# Nanobody variants against ribonuclease P protein component 4

The target was ribonuclease P protein component 4 from Methanocella.

Target sequence: MKGKSKKGRDQRSFNVDLANQRIERLFEMAAEVYPERPDLADRYVDIARRISMRHRVSIPRELKRNVCKDCYAYLRPGSNARVRADGHNVVITCLKCGGVRRYPYK

Starting nanobody (both chains numbered sequentially): EVQLVESGGGLVEAGGSLRLSCVASGLTGDNSSMAWFRQVPGQEREFVSHISYSGRFIYYADSVKGRFTISRDNAKNAMYLQMNELKPDDTAVYYCAANLGPGFFASLAKRLDFWGQGTQVTVSS

Here is the predicted structure of the unmutated complex.
Amino acid sequence: MKGKSKKGRDQRSFNVDLANQRIERLFEMAAEVYPERPDLADRYVDIARRISMRHRVSIPRELKRNVCKDCYAYLRPGSNARVRADGHNVVITCLKCGGVRRYPYK
Amino acid sequence: EVQLVESGGGLVEAGGSLRLSCVASGLTGDNSSMAWFRQVPGQEREFVSHISYSGRFIYYADSVKGRFTISRDNAKNAMYLQMNELKPDDTAVYYCAANLGPGFFASLAKRLDFWGQGTQVTVSS
């Protein structure tokens, strides 16, 4: 069934592209609703993570940093995420769970 | 070569206002985000506010929200921070920062090596 292989590849590419679009849209929606409904922002991120796992599509690195790696809360800089720079690293502290991550910028 | 120059700092009474400016040179203008950080002696630089190139994504630290307003003028490669209802706790050196990226966390992922020299803001009680 060689035609299934080509048709299957086209369907897989379409499904991956749709998954990426949905993930990106969910993070946009999380950013929009966070001021009024931070619980809903967390839910949107959870849905995006589920889509990522289901379709085996990586969430882009820049979007992953909007999610606490310990408690999975949506992180808003200067609100529930404290952001500081120490000359070599940007240090992000999740104020919900206390998780700390350091990102070198040099 | 990217250079960032802050201005507009000074001494002001509590409850007063100041407007900070940051003018960038050498910054490519189509995806650069910009931010304000502040530093009190003995502490690390702390996030204050961020604005995307388009101006669509603006973030404030909760400690300044409602009192500070960030804006930018892409034609002049300039960013501004209007600071109202200033408190003694706002006393710090304010730094302009820029990165070549589309968002706050994308900026942090690449490099935050474009910093200005800082401008002192002192709020007296």

All structures and binding effects described here were predicted by computation, and none was measured in an assay.

## 1. Positions 105 and 112

The first variant changed F to E at position 105 and L to V at position 112, both in CDR3. Binder F105 had packed against target R65, N66, P77 and I92, and binder L112 against target Y105. When introduced into this binder, the pair greatly impaired predicted binding. No reliable pose emerged. Placing a carboxylate in a partly hydrophobic site may have been costly, although the edits were not separated.

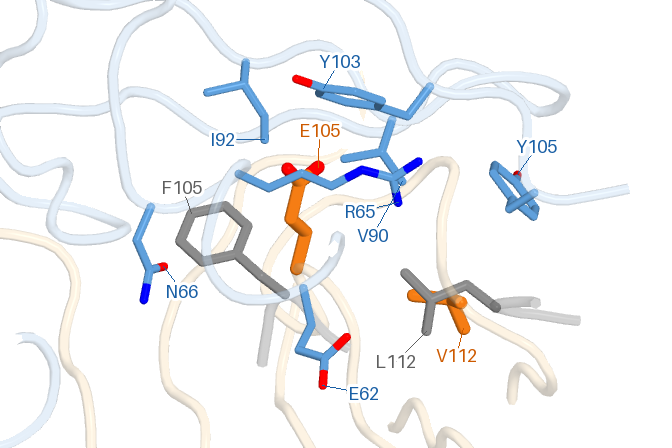
F to E at position 105 and L to V at position 112, overlaid on the parent pose near target R65, I92 and Y105, with old side chains gray, new ones orange and target residues blue. Dashes in these pictures mark polar contacts in a single prediction; some don't hold up in repeat predictions, and the text doesn't count them.

## 2. Position 106

CDR3 residue A106, which rested against target E62, was changed to G. The short version: likely no change in predicted binding, so the parent sequence stayed. Glycine only grazed E62, while binder A109 gained contact with target R65. The methyl group appeared dispensable.

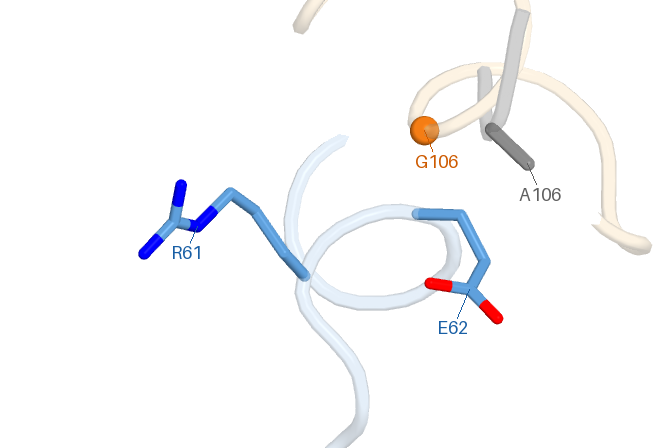
A to G at position 106, with target R61 and E62.

## 3. Positions 108 and 112

This variant combined L to Y at position 108 with L to V at position 112. These CDR3 leucines had contacted target V90 and Y105, respectively. The combination was a large loss for predicted binding. It could not be placed with confidence, so no contacts were available to explain the result.

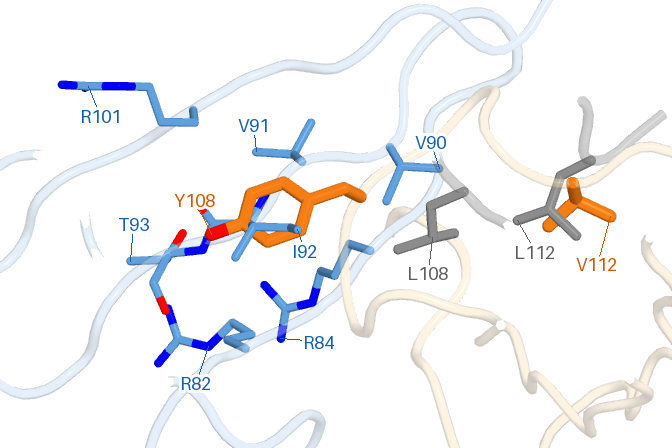
L to Y at position 108 and L to V at position 112, overlaid on the parent pose near target V90 and I92.

## 4. Positions 104, 105 and 112

Three CDR3 edits were combined: F to P at position 104, F to E at position 105 and L to V at position 112. Binder F104 had covered target P77 and V83, beside the contacts described for variant 1. Together, the edits severely impaired modelled binding. The pose was again uncertain, plausibly because two aromatic rings were removed and proline constrained the loop.

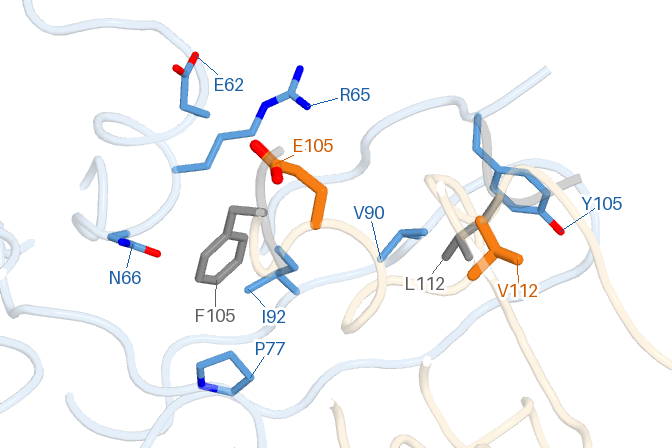
F to E at position 105 and L to V at position 112, overlaid on the parent pose near target R65, P77, I92 and Y105.

## 5. Positions 104 and 112

The edits were F to Q at position 104, which faced target P77 and V83, and L to I at position 112, which faced target Y105. In short, binding was predicted to be much worse. No dependable pose was obtained. Polar glutamine probably suited the nonpolar patch poorly, but neither edit was tested alone.

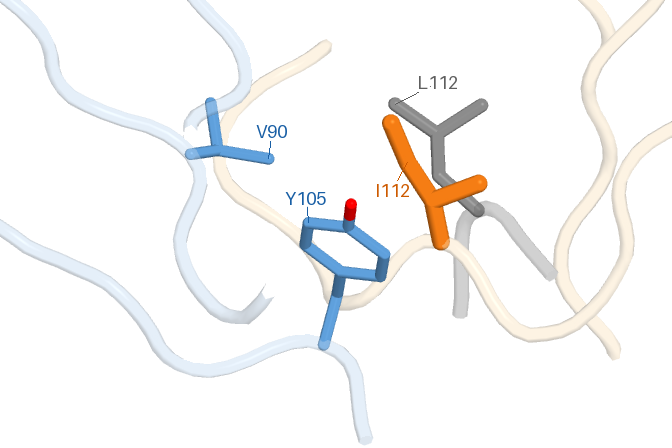
L to I at position 112, with target V90 and Y105.

## 6. Position 108

L to Y at position 108, where leucine had met target V90, was tested by itself. The edit was a loss for predicted binding. Tyrosine reached target V83 and V90, but binder L112 lost target Y105, suggesting that the larger ring disturbed the loop. The milder decline than in variant 3 implied that V112 had added harm there.

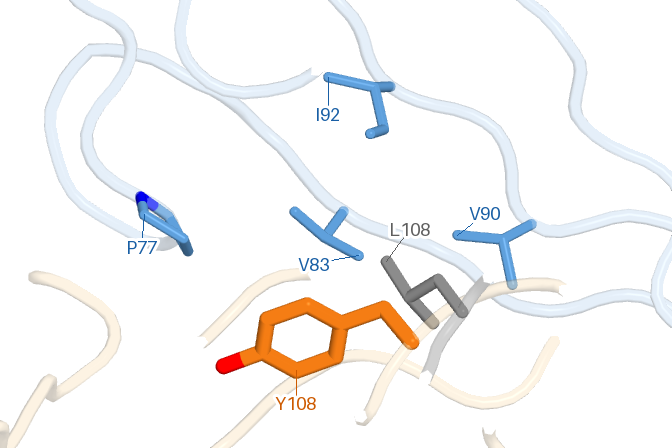
L to Y at position 108, with target P77, V83, V90 and I92.

## 7. Positions 57, 102 and 111

This variant changed F to W at position 57 in CDR2, with P to G at position 102 and R to S at position 111 in CDR3. Binder F57 and P102 had no stable target contacts, and R111 only brushed target Y105. When introduced into this binder, the edits improved predicted binding, and the variant became the parent sequence.

W57 packed against target F27 and E28 on a helix and L63 in a loop. Binder G102 lightly touched target E62, and S111 made no lasting contact. The larger indole offered a plausible explanation, though this variant did not isolate it.

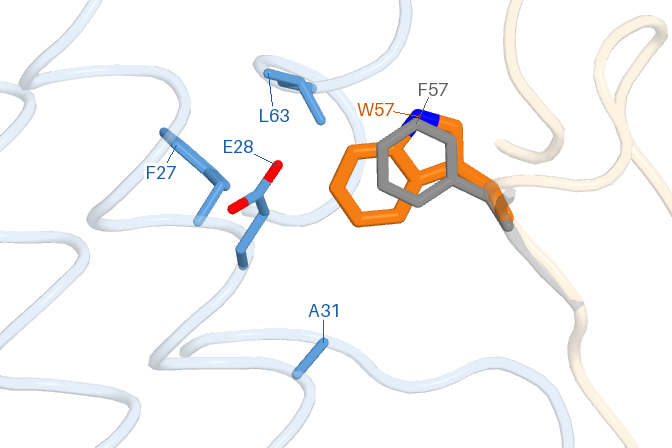
F to W at position 57, with the old binder overlaid on the new pose near target F27, E28 and L63.

## 8. Positions 106 and 108

A to D at position 106 was paired with L to Y at position 108. In the new parent sequence, both original residues lay against target R65. The short version: likely better binding in the model. Both edits were carried forward.

Binder D106 formed a salt bridge with target R61, which Y108 barely reached. Binder W57 added packing and a hydrogen bond with target E62, and framework F37 gained target A85. An acid plausibly suited this arginine-rich loop. Y108 had been unfavorable in variant 6, but its surroundings now differed and its own contribution was unresolved.

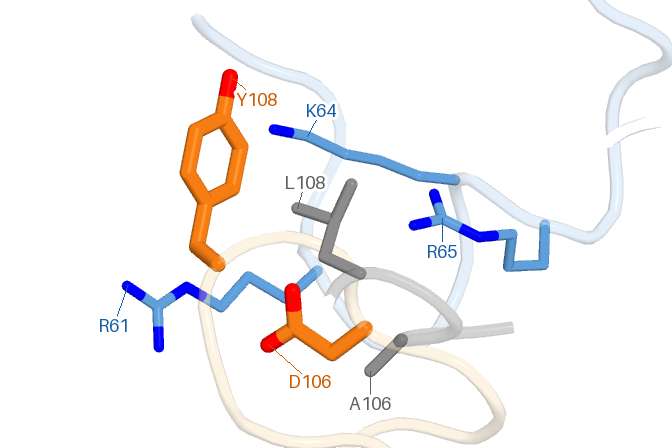
A to D at position 106 and L to Y at position 108, with the old binder overlaid on the new pose near target R61, K64 and R65.

## 9. Positions 56, 101 and 102

The edits were R to S at position 56 in CDR2, and G to W at position 101 and G to K at position 102 in CDR3. Binder R56 had formed salt bridges with target E24 and E28, while the glycines skimmed target R61 and E62, respectively. The set was a major loss for computed binding.

Binder S56 made no stable contact, W101 packed on target R65, P77 and V83, and K102 grazed R65. Binder F104 lost target P77, and W57 lost target E62. Both the missing charge pairs and crowding in CDR3 could have contributed.

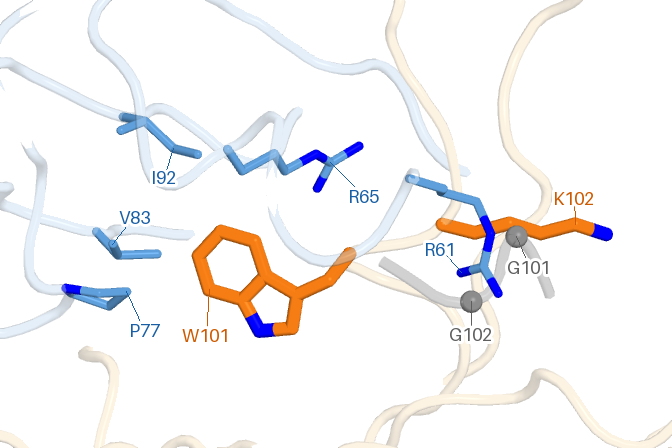
G to W at position 101 and G to K at position 102, with the old binder overlaid on the new pose near target R61, R65, P77 and V83.

## 10. Positions 57 and 108

W to F at position 57 was combined with Y to S at position 108. Binder W57 had contacted target F27, E28, E62 and L63, whereas Y108 only brushed target R61. These edits impaired predicted binding. F57 retained only E28 and L63, and binder R56 stopped packing on E28. S108 remained marginal, so the contact changes pointed mainly to the smaller ring at 57.

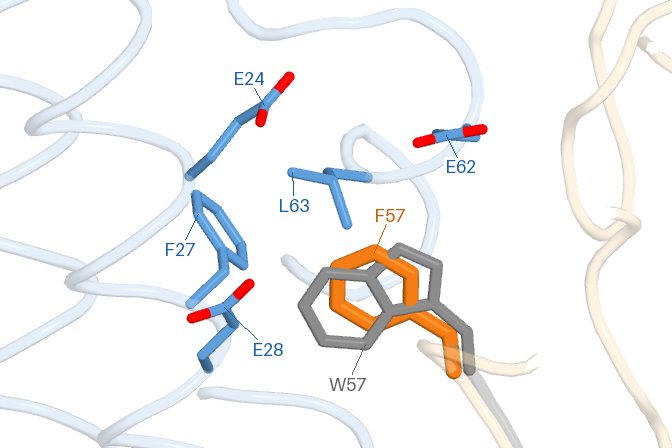
W to F at position 57, with target F27, E28, E62 and L63.

## 11. Positions 57 and 107

Here, W to F at position 57 accompanied S to R at position 107. The tryptophan had the same four partners, and CDR3 residue S107 lightly touched target R65. In brief, much worse binding was predicted. Position 57 and binder R56 lost the same contacts as in variant 10, while R107 lay against target R65 and near target K69. Repulsion between positive charges may explain the steeper decline.

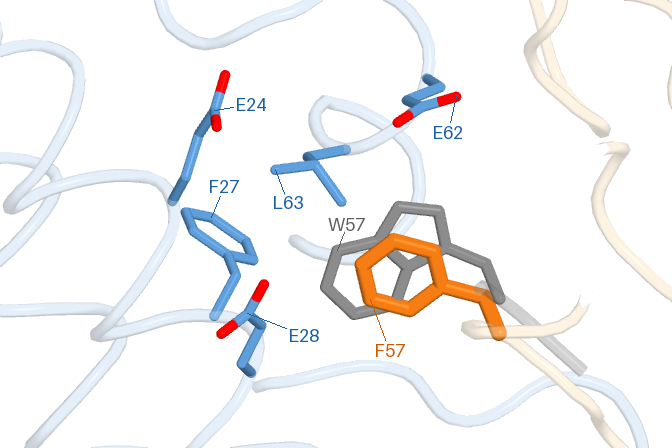
W to F at position 57, with target E24, F27, E28, E62 and L63.

## 12. Position 52

The only edit was S to R at position 52, a CDR2 residue in faint contact with target E62. It was a large loss for predicted binding. R52 did form a salt bridge with E62, but binder W57 lost its packing and hydrogen bond there, and binder F104 lost target P77. The long side chain apparently displaced contacts worth more than the new charge pair.

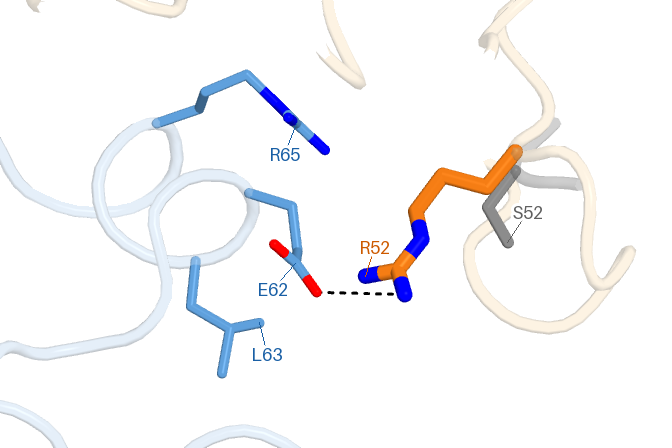
S to R at position 52, with target E62, L63 and R65.

## 13. Positions 52 and 108

S to R at position 52 was next combined with Y to R at position 108. The original residues had only grazed target E62 and R61, respectively. When introduced into this binder, the two arginines strongly impaired modelled binding. R52 packed on E62 without a salt bridge, and R108 found no steady partner. Binder W57 again lost E62, and R56 lost its packing on target E28. The edit at 52 had been enough for a large decline by itself.

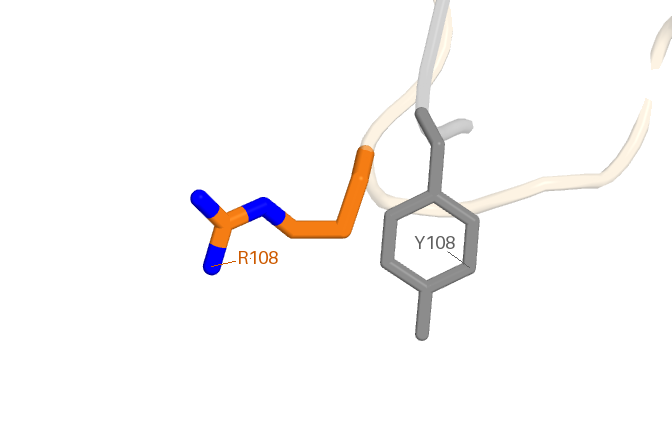
Y to R at position 108, with the old binder overlaid on the new pose and no target residue close enough to draw.

## 14. Positions 110 and 112

This variant changed K to S at position 110 and L to I at position 112. In CDR3, K110 had no stable target contact and L112 packed on target V90. The short version: likely better predicted binding. The variant became the parent sequence.

Binder I112 contacted both V90 and target Y105, while S110 skimmed target P104, Y105 and K106. Binder S111 gained a backbone hydrogen bond with target P104, and D106 added a salt bridge with target R65. Removing a lysine near this basic surface and reshaping the leucine may both have helped the loop settle. I112 had also appeared in variant 5, so it was evidently not harmful in every context.

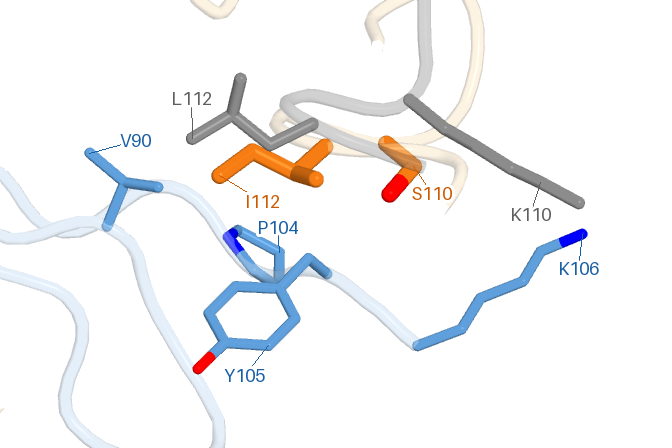
K to S at position 110 and L to I at position 112, with target V90, P104, Y105 and K106.

## 15. Position 105

F to I at position 105 replaced a ring that by then lay on target V83 and V90. The edit was a gain for predicted binding and was retained. I105 packed against target strand residues V90, I92 and Y103 and made a backbone hydrogen bond to target R65. Binder Y108 gained packing on target R61, although framework F37 and E44 lost target A85 and R84, respectively. A compact, branched hydrophobe seemed to fit this site better than the ring.

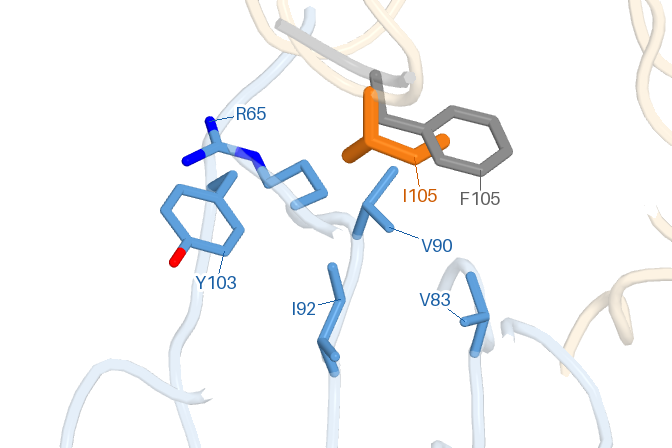
F to I at position 105, with target R65, V83, V90, I92 and Y103.

## 16. Position 57

W to F at position 57 was tested alone, with tryptophan still spanning target F27, E28, E62 and L63. The edit impaired predicted binding and was not kept. F57 held only E28 and L63, while binder F104 lost target R65 and S107 lost a backbone hydrogen bond to target R61. This isolated the preference for tryptophan, whose broader surface probably helped seat CDR3 as well.

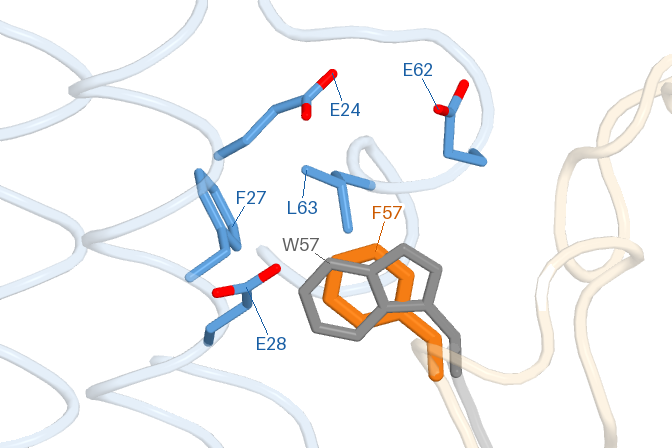
W to F at position 57, with target F27, E28, E62 and L63.

## Final design and target preferences

Variant 15 was the best design, with a confidently modelled interface and far better predicted binding than the start. It carried W57, G102, I105, D106, Y108, S110, S111 and I112.

Final sequence: EVQLVESGGGLVEAGGSLRLSCVASGLTGDNSSMAWFRQVPGQEREFVSHISYSGRWIYYADSVKGRFTISRDNAKNAMYLQMNELKPDDTAVYYCAANLGGGFIDSYASSIDFWGQGTQVTVSS

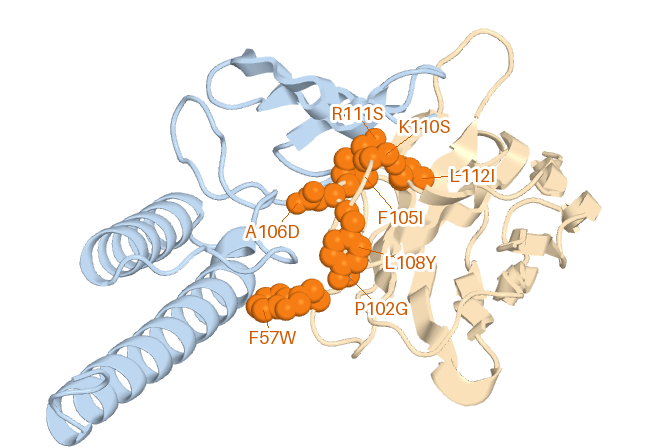
The final complex, with the target pale blue, the binder pale orange and side chains that differ from the start as orange spheres.

In CDR2, the predictions favored tryptophan at 57 to span target F27, E28, E62 and L63, beside an arginine at 56 paired with target E24 and E28. In CDR3, they favored hydrophobic side chains: F104 on target R65, P77 and V83, I105 on target V90, I92 and Y103, and I112 on target Y105. The best design also placed an acid at 106 between target R61 and R65, with small serines at 107 and 111 making backbone hydrogen bonds. Apart from W57 and I105, these preferences rested on combined edits or modelled contacts.

Unedited residues supplied the rest of the interface. Binder R45, F47 and D62 made backbone hydrogen bonds with target A85, V83 and G78, respectively, and binder Y59 packed on target R76 and P77.

The predictions argued against arginine at 52 and phenylalanine at 57. Less directly, they disfavored positive charge at 107, bulk at 101 and 102, loss of the ring at 104, an acid at 105 and valine at 112. Overall, they favored close hydrophobic packing and complementary charges that left neighboring contacts intact.